# Fitting a nanobody to a bacterial DUF3800 protein

This site on a bacterial DUF3800 domain-containing protein poses a mixed chemical problem. Its strands carry leucines and valines alongside acidic residues, while the neighbouring loops are rich in serine, threonine and glycine. A binder has to cover the greasy surface without leaving nearby polar groups stripped of water and short of partners.

Target sequence: MGIVMFVDETTSGSRSDGWGLEIAEERLAVGELIRRRVFQEVAEYNARTPAVFQGLVQPEDTERVLNGYALRTPRRIDPETQTELALKAFAGNGFLVLVGDRQVTELDEEIDLVLGTEVTFLKLVPLVGG

Starting nanobody: EVQLVESGGGVVQPGGSLRLSCAASGFTFGSYNMSWVRQAPGKGPEWVSSIGKRWNRKLYADSVKGRFTISRDNSKNTLYLQMNSLRPEDTALYYCAKENRPLWTINYSSQGTLVTVSS

Co-folded model of the target and the binder:
Amino acid sequence: MGIVMFVDETTSGSRSDGWGLEIAEERLAVGELIRRRVFQEVAEYNARTPAVFQGLVQPEDTERVLNGYALRTPRRIDPETQTELALKAFAGNGFLVLVGDRQVTELDEEIDLVLGTEVTFLKLVPLVGG
Amino acid sequence: EVQLVESGGGVVQPGGSLRLSCAASGFTFGSYNMSWVRQAPGKGPEWVSSIGKRWNRKLYADSVKGRFTISRDNSKNTLYLQMNSLRPEDTALYYCAKENRPLWTINYSSQGTLVTVSS
């Protein structure tokens, strides 16, 4: 059993301090790792249902704001629906996943989760034309 | 004034190769992450690849990973994209792009260099 460190970055170089998630398995597929992260962040949101969801991808019926995604009406978020959105975003390069320094691109690729494994979620920032 | 000038585009057959270059000026090149963005006819801009300043990381869109290689030469203020095994769907105007730290965006140039992949 170990703690996998999730770090959020952007393609412009912004990087979070990171947070840990306990994962019992020694190996997981990339898609399952994404699912575990999404279930955790939805569970934390659903416990208090604040006005802003601070998660990996935008939920339905929300507006992007400085610190996340604002819901028009406080509600619980369905973790299964949110996971589907996250997997779609991954497939479209809405965010990238790195394990250590290695970019993984396949949902069914298995990752070894040794102690201190760092998983980075790199969000693609807006593209602005000059 | 920030300037990014692309070159190296052209017409090539499927399976061919091209190397794009981007000459940068007006900022401290080695201090910024850099990217390639492309726009195919009738489509919106699409991120292709990024290279870090500090992390020496190279990141690729799934559609180009394994075929394209991004690189940079900080002594020449130049960004490169080596494109191998080109496909018709790679046909696009390719733009050099620089990170924009105050807004945390990727700002791509207005010119670009045209790559056409056709038989």
């Amino acid at each position: 059993m170990g703690i996998v460190m999730f770090v959020d970055e952007t393609t412009s170089g912004s990087r979070s301090d990171g947070w840990g998630l306990e994962i019992a398995e020694e190996r997981l597929a990339v898609g399952e790792l994404i699912r575990r992260r999404v279930f955790q962040e939805v569970a934390e949101y659903n416990a208090r249902t604040p006005a802003v969801f601070q998660g990996l991808v935008q939920p339905e019926d929300t507006e992007r704001v400085l610190n996340g995604y604002a819901l028009r009406t406080p509600r619980r978020i369905d973790p299964e629906t949110q996971t589907e959105l996250a997997l779609k975003a991954f497939a479209g390069n809405g965010f990238l996943v790195l394990v250590g320094d290695r970019q993984v691109t396949e949902l069914d690729e298995e990752i070894d989760l040794v102690l201190g494994t760092e998983v980075t979620f790199l969000k693609l920032v807006p593209l602005v034309g000059g | 004034e920030v300037q990014l000038v692309e070159s190296g585009g052209g017409v090539v057959q499927p399976g061919g190769s091209l190397r794009l270059s981007c000459a940068a000026s007006g900022f401290t090149f080695g201090s910024y992450n850099m990217s390639w963005v492309r726009q195919a006819p009738g489509k919106g801009p699409e991120w292709v690849s990024s290279i870090g300043k500090r992390w020496n990381r190279k990141l690729y869109a799934d559609s180009v990973k394994g075929r394209f290689t991004i690189s940079r030469d900080n002594s020449k203020n130049t960004l490169y994209l080596q494109m191998n095994s080109l496909r018709p769907e790679d046909t696009a105007l390719y733009y050099c792009a620089k990170e924009n730290r105050p807004l945390w965006t990727i700002n791509y140039s207005s010119q670009g260099t045209l790559v056409t992949v056709s038989s």

All structures and rankings here are computed predictions, and none has been checked by experiment. Residues are numbered sequentially along each chain, without an antibody numbering scheme.

At the start, binder I106 and Y108 lie along the target's tail, V125 to G130, and hydrogen-bond to it backbone to backbone. Binder V37, W47 and L59 cover target leucines, and binder R57 forms a salt bridge with target E9. Each mutant is built on, and compared with, the working design, meaning the highest-ranked sequence so far.

## 1. Positions 55 and 104

Swapping W to H at position 55 and W to D at position 104 gives a mutant that ranks higher. W55 only grazes target E9, and H55 has no lasting contact. W104 rests against target S12 and S14, whereas D104 hydrogen-bonds to S12. A small polar side chain plausibly suits this serine-rich loop, although either swap could be responsible. Both enter the working design.

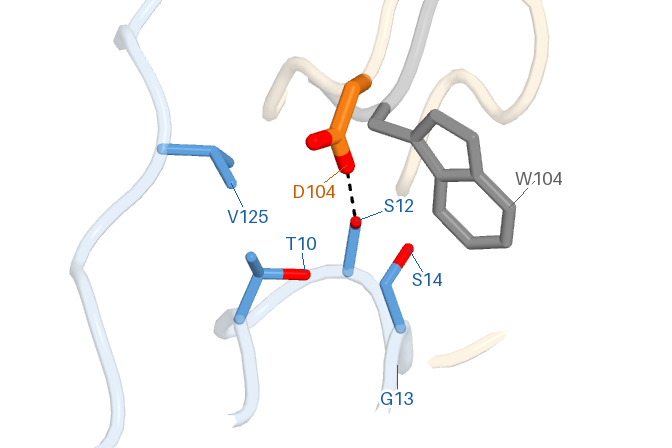
W to D at position 104 near target S12, G13 and S14, with the old side chain gray, the new one orange and target residues blue. Dashes in these pictures mark polar contacts in a single prediction; the text counts only contacts that most of the models share.

## 2. Positions 104 and 106

With D to R at position 104 and I to T at position 106, the mutant ranks far lower. No reliable binding arrangement is predicted, so only the old contacts offer clues. Arginine replaces the partner of target S12 with a long cation, and threonine puts a hydroxyl where isoleucine meets the nonpolar target residues V125 and L127.

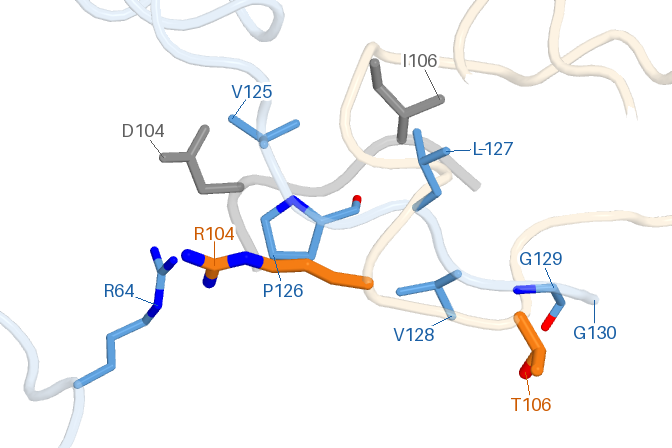
D to R at position 104 and I to T at position 106, overlaid on the earlier pose beside target V125 to G130.

## 3. Positions 33, 99 and 108

This mutant combines N to W at position 33, E to D at position 99 and Y to F at position 108, and it ranks about level. W33 leans on target T11, S12 and G13, and D99 on S12, where the old residues make only glancing contact. F108 keeps the tyrosine's packing and backbone bonds, suggesting that the hydroxyl is dispensable. The added loop contact brings no net gain, and the swaps are not kept.

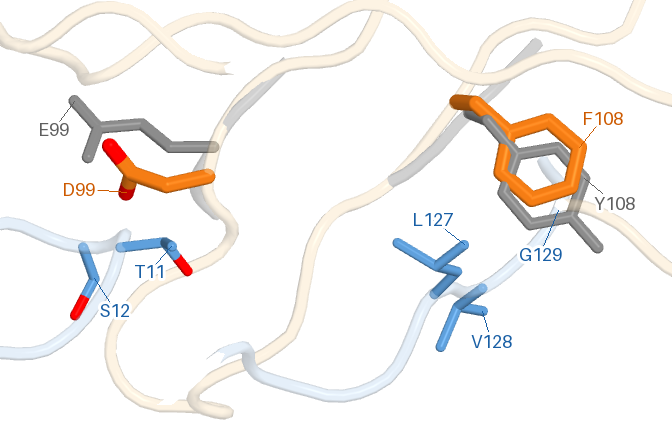
Y to F at position 108 and E to D at position 99, with target T11, S12 and L127 to G129.

## 4. Positions 59 and 107

The swaps L to Q at position 59 and N to L at position 107 rank far lower, and the nanobody sits differently. L59 covers target L96, L98 and L122, but Q59 merely brushes target T10 and D101. L107 settles against target V125 and L127, whereas N107 only skims V128. Removing one greasy side chain and adding another elsewhere may favor this different fit.

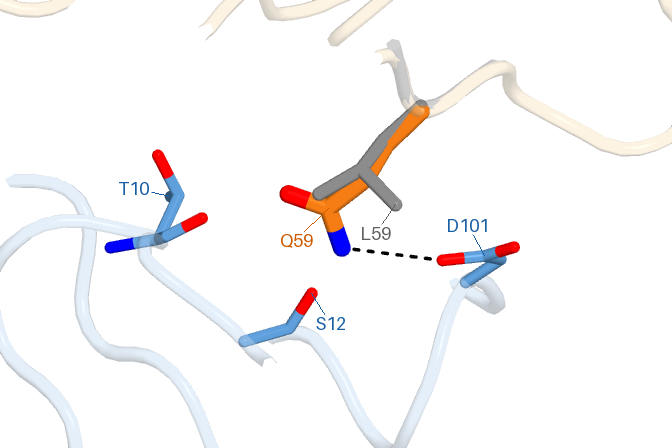
L to Q at position 59 near target T10, S12 and D101, with the old binder overlaid on the new pose.

## 5. Positions 33 and 59

Pairing N to L at position 33 with L to W at position 59 ranks far lower. The complex cannot be modelled with confidence. Tryptophan is hydrophobic but may be too bulky for the spot L59 fills among the target's leucines, while L33 removes a polar group near target T11 to G13.

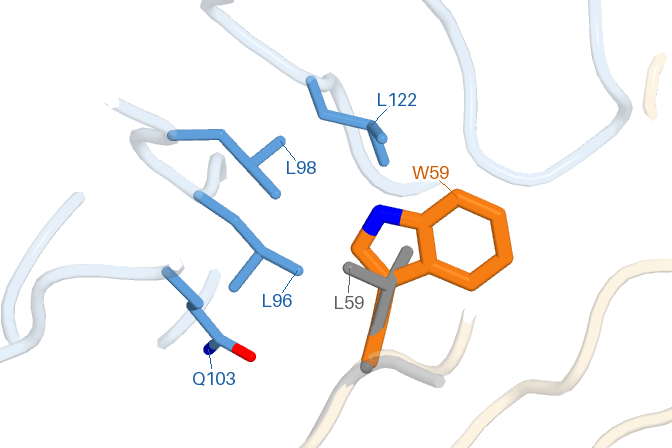
L to W at position 59, superimposed on the earlier pose with target L96, L98 and L122.

## 6. Positions 104 and 105

A mutant carrying D to S at position 104 and T to M at position 105 ranks far lower. Its placement is uncertain. Serine may not reproduce the aspartate's hydrogen bond to target S12, and methionine may fit poorly where the compact threonine meets target P126 and V128.

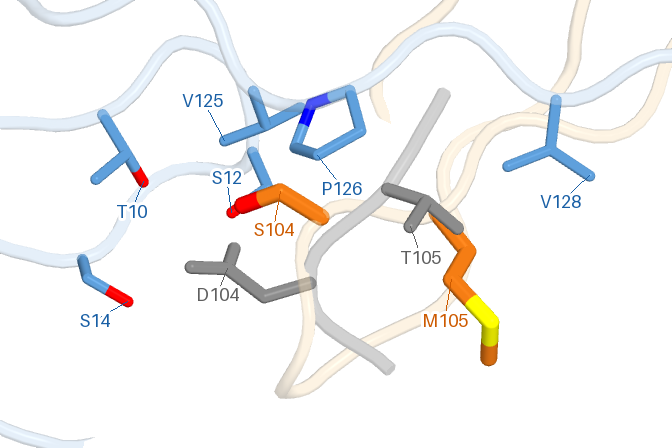
T to M at position 105 and D to S at position 104, set on the earlier pose near target S12, P126 and V128.

## 7. Positions 106 and 107

After swapping I to Y at position 106 and N to E at position 107, the design ranks far lower. No dependable complex emerges. A large ring in place of I106 could crowd target V125 and L127 and disturb the backbone pairing. The charge added at position 107, previously only a light contact, may also contribute.

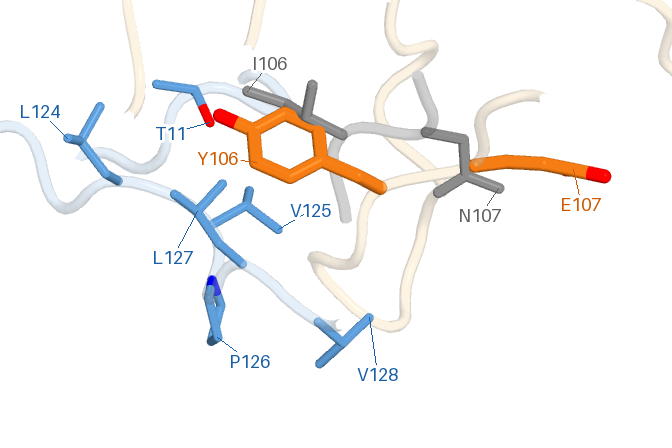
I to Y at position 106 and N to E at position 107, beside target T11 and L124 to V128.

## 8. Positions 104 and 108

Together, D to R at position 104 and Y to L at position 108 rank far lower. The new contacts cannot be trusted, but the swaps remove both the aspartate bonded to target S12 and the ring lying along target L127 to G129. Branched leucine may be a poor substitute for that flat surface.

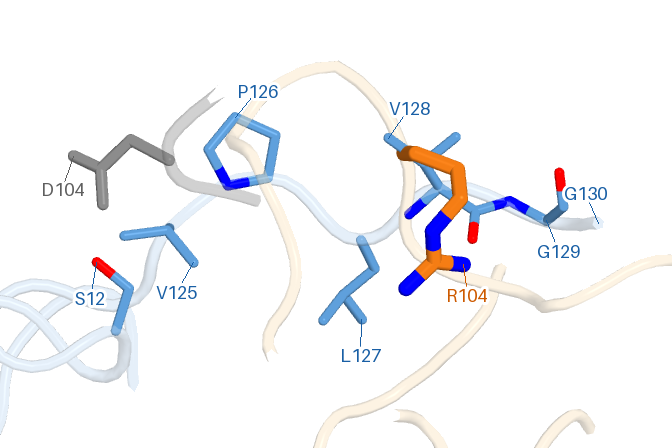
D to R at position 104, overlaid on the earlier pose with target S12 and V125 to G130.

## 9. Positions 99 and 104

The mutant with E to G at position 99 and D to H at position 104 ranks far lower. It finds no convincing position on the target. E99 has little contact with target S12, yet glycine could loosen the binder's loop, and histidine may not match the hydrogen-bond geometry of D104.

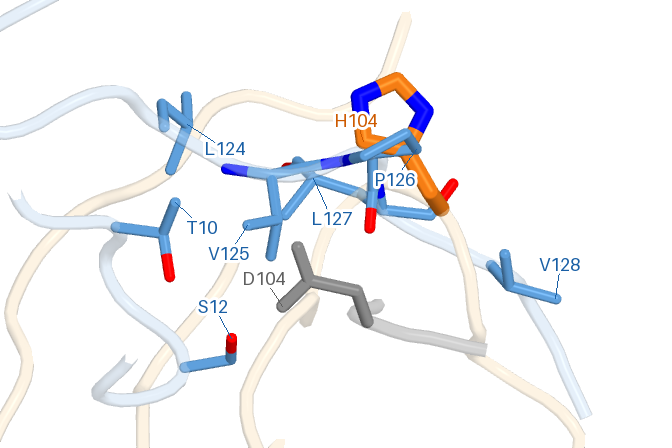
D to H at position 104, placed on the earlier pose near target T10, S12 and V125.

## 10. Positions 59 and 108

Combining L to M at position 59 with Y to A at position 108 ranks far lower. The binding arrangement is unresolved. Alanine gives up most of the surface that Y108 lays on the target's tail, and flexible methionine may cover the target's leucines less snugly.

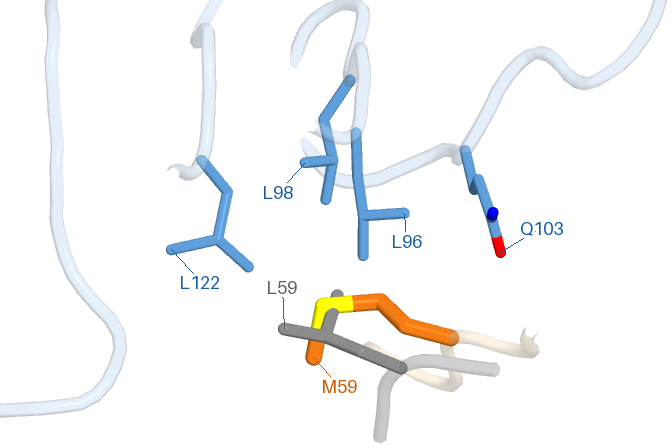
L to M at position 59, with target L96, L98, Q103 and L122.

## 11. Positions 33, 104 and 108

Here the swaps are N to L at position 33, D to S at position 104 and Y to P at position 108, and the result ranks far lower. There is no trustworthy structure to inspect. Proline lacks an amide hydrogen and constrains the chain, so it could break the backbone pairing with target V128 and G130. Both other swaps also appear in earlier low-ranking mutants, so proline cannot take sole blame.

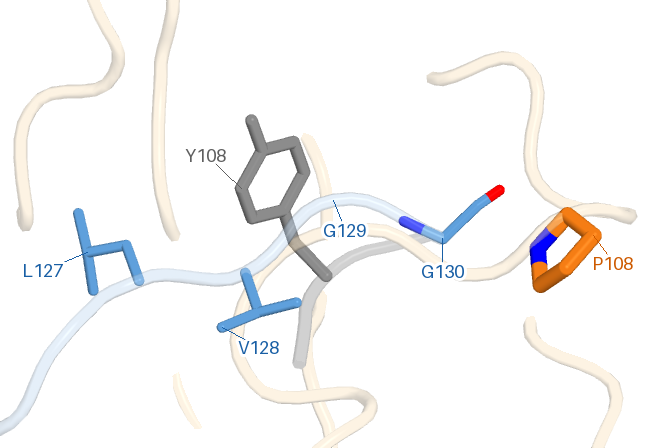
Y to P at position 108, superimposed on the earlier pose beside target L127 to G130.

## 12. Positions 52, 55 and 106

With G to L at position 52, H to K at position 55 and I to L at position 106, the mutant ranks higher. Neither G52 nor H55 has a stable contact, but L52 just reaches target E9, T11 and L122, and K55 forms a salt bridge with target D101. L106 preserves the isoleucine's packing and backbone bonds and adds target T11.

Elsewhere, binder N33 gains a hydrogen bond to the backbone of target T11, and binder T105 loses contact with target P126. Binder R54 comes against target R15 despite their like charges. Better coverage and the new charge pair may outweigh these costs. All three swaps are carried forward.

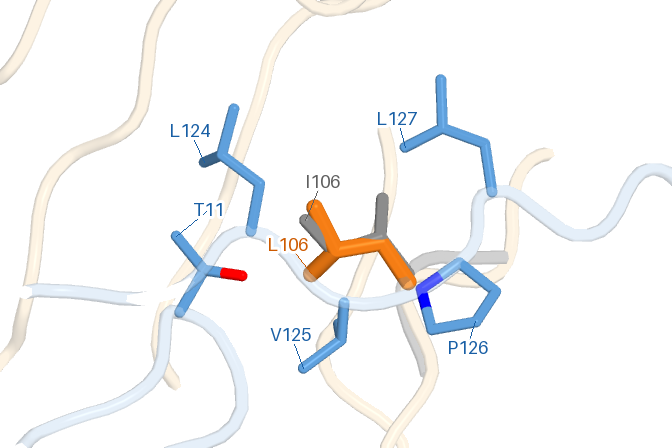
I to L at position 106, among target T11 and L124 to L127.

## 13. Positions 59 and 106

Swapping L to F at position 59 and L to V at position 106 ranks higher. F59 still covers target L96, L98 and L122 and extends to T120, so a single ring seems to suit this patch. The smaller V106 retains the contacts of L106.

Binder L52 now sits firmly against target E9 and L122, and binder N33 bonds to the backbone of target T10. Binder W47 loses target L127, while binder K55 and R57 lose their salt bridges to target D101 and E9, respectively. In this model both pair with target E118, and R57 also with D101. The two swaps join the working design, their contributions unseparated.

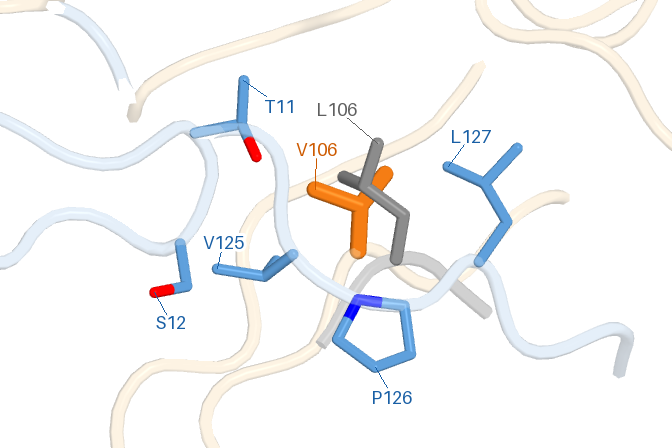
L to V at position 106, with target T11, S12 and V125 to L127.

## 14. Positions 57 and 101

A mutant with R to Y at position 57 and R to T at position 101 ranks far lower. It cannot be placed reliably. Tyrosine might still cover target L98, but it cannot replace the salt bridges from R57 to target D101 and E118. Binder R101 only skims target S12 to S14, so contacts say little about its role.

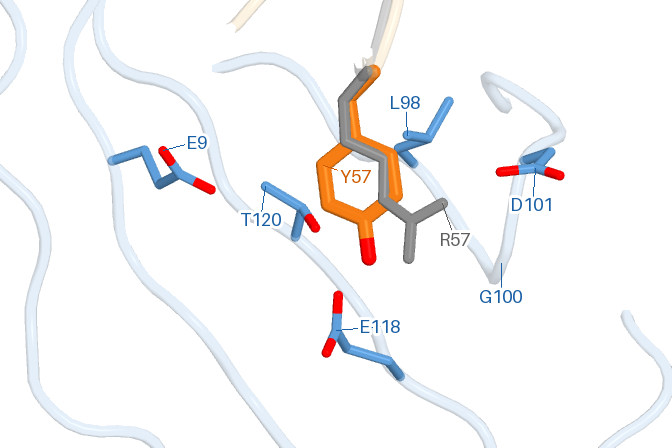
R to Y at position 57, overlaid on the earlier pose near target L98, D101 and E118.

## 15. Positions 57, 105 and 108

Taken together, R to Y at position 57, T to S at position 105 and Y to G at position 108 rank far lower. The predicted complex is too uncertain to read. The swaps remove a charge facing the target's acids and trim two side chains that touch target V128, probably weakening both regions at once.

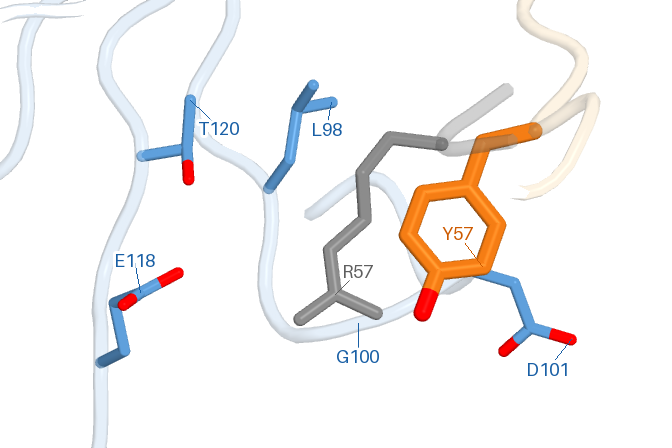
R to Y at position 57, beside target L98, D101, E118 and T120.

## 16. Positions 59 and 107

Swapping F to L at position 59 and N to Y at position 107 gives a design that ranks lower. L59 keeps the target's leucines but loses T120, while Y107 rests on target G130. Binder D62 gains a backbone hydrogen bond with target N93. However, binder L52 and R54 stop packing against target E9, and R54 loses its salt bridge to target E118. This fits a preference for phenylalanine at position 59 without isolating it.

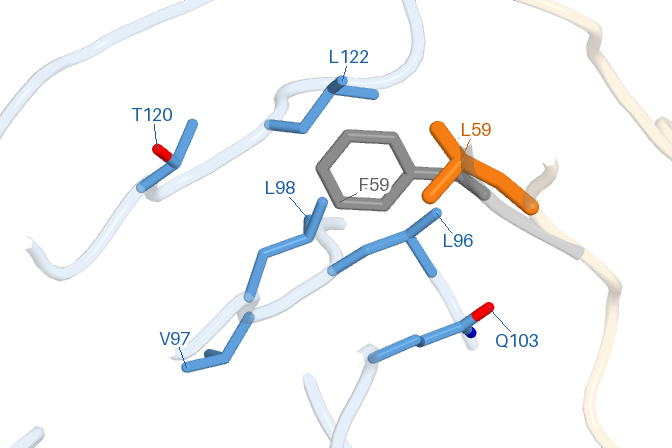
F to L at position 59, with target L96, L98, T120 and L122.

## 17. Positions 50 and 101

The mutant carrying S to T at position 50 and R to S at position 101 ranks far lower. No credible complex is predicted. Binder S50 only grazes target T11, and binder R101 the adjoining loop, so the contacts do not explain the drop.

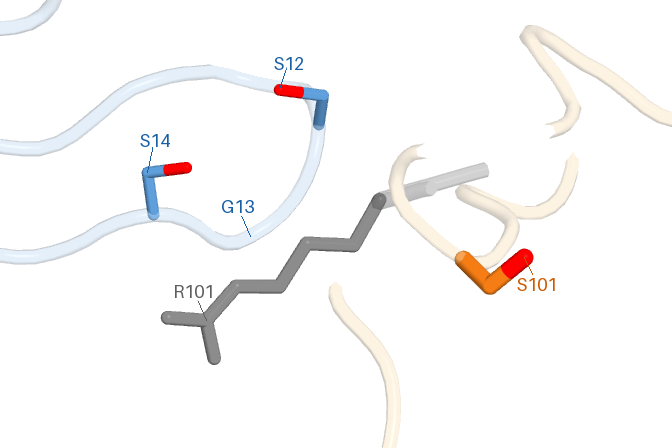
R to S at position 101, set on the earlier pose beside target S12, G13 and S14.

## The resulting design

Mutant 13 is the best overall. It ranks far higher than the start, and its interface is predicted with confidence. It differs from the starting nanobody by carrying L52, K55, F59, D104 and V106.

Final sequence: EVQLVESGGGVVQPGGSLRLSCAASGFTFGSYNMSWVRQAPGKGPEWVSSILKRKNRKFYADSVKGRFTISRDNSKNTLYLQMNSLRPEDTALYYCAKENRPLDTVNYSSQGTLVTVSS

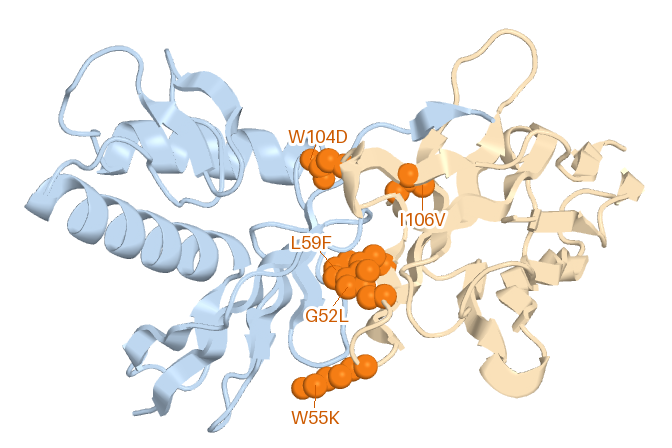
The whole final complex, with the target pale blue, the binder pale orange and side chains that differ from the start as orange spheres.

## What this target wants from a binder

The predictions favor backbone pairing with the target's tail, supported by an aliphatic side chain at binder position 106 (valine, leucine or isoleucine) and a ring at 108 (tyrosine or phenylalanine). The target's leucines are best covered by binder F59, alongside V37 and W47. Around this greasy core, binder R54, K55 and R57 meet the target's acids, while binder N33 and D104 hydrogen-bond to target T10 to S12.

The predictions disfavor mutants with threonine or tyrosine at binder position 106, no aromatic ring at 108, or glutamine, methionine or tryptophan at 59. Every mutant that replaces binder D104, T105, R57 or R101 also ranks far lower. Because the swaps always come in groups, these are patterns across mutants rather than established effects of single residues.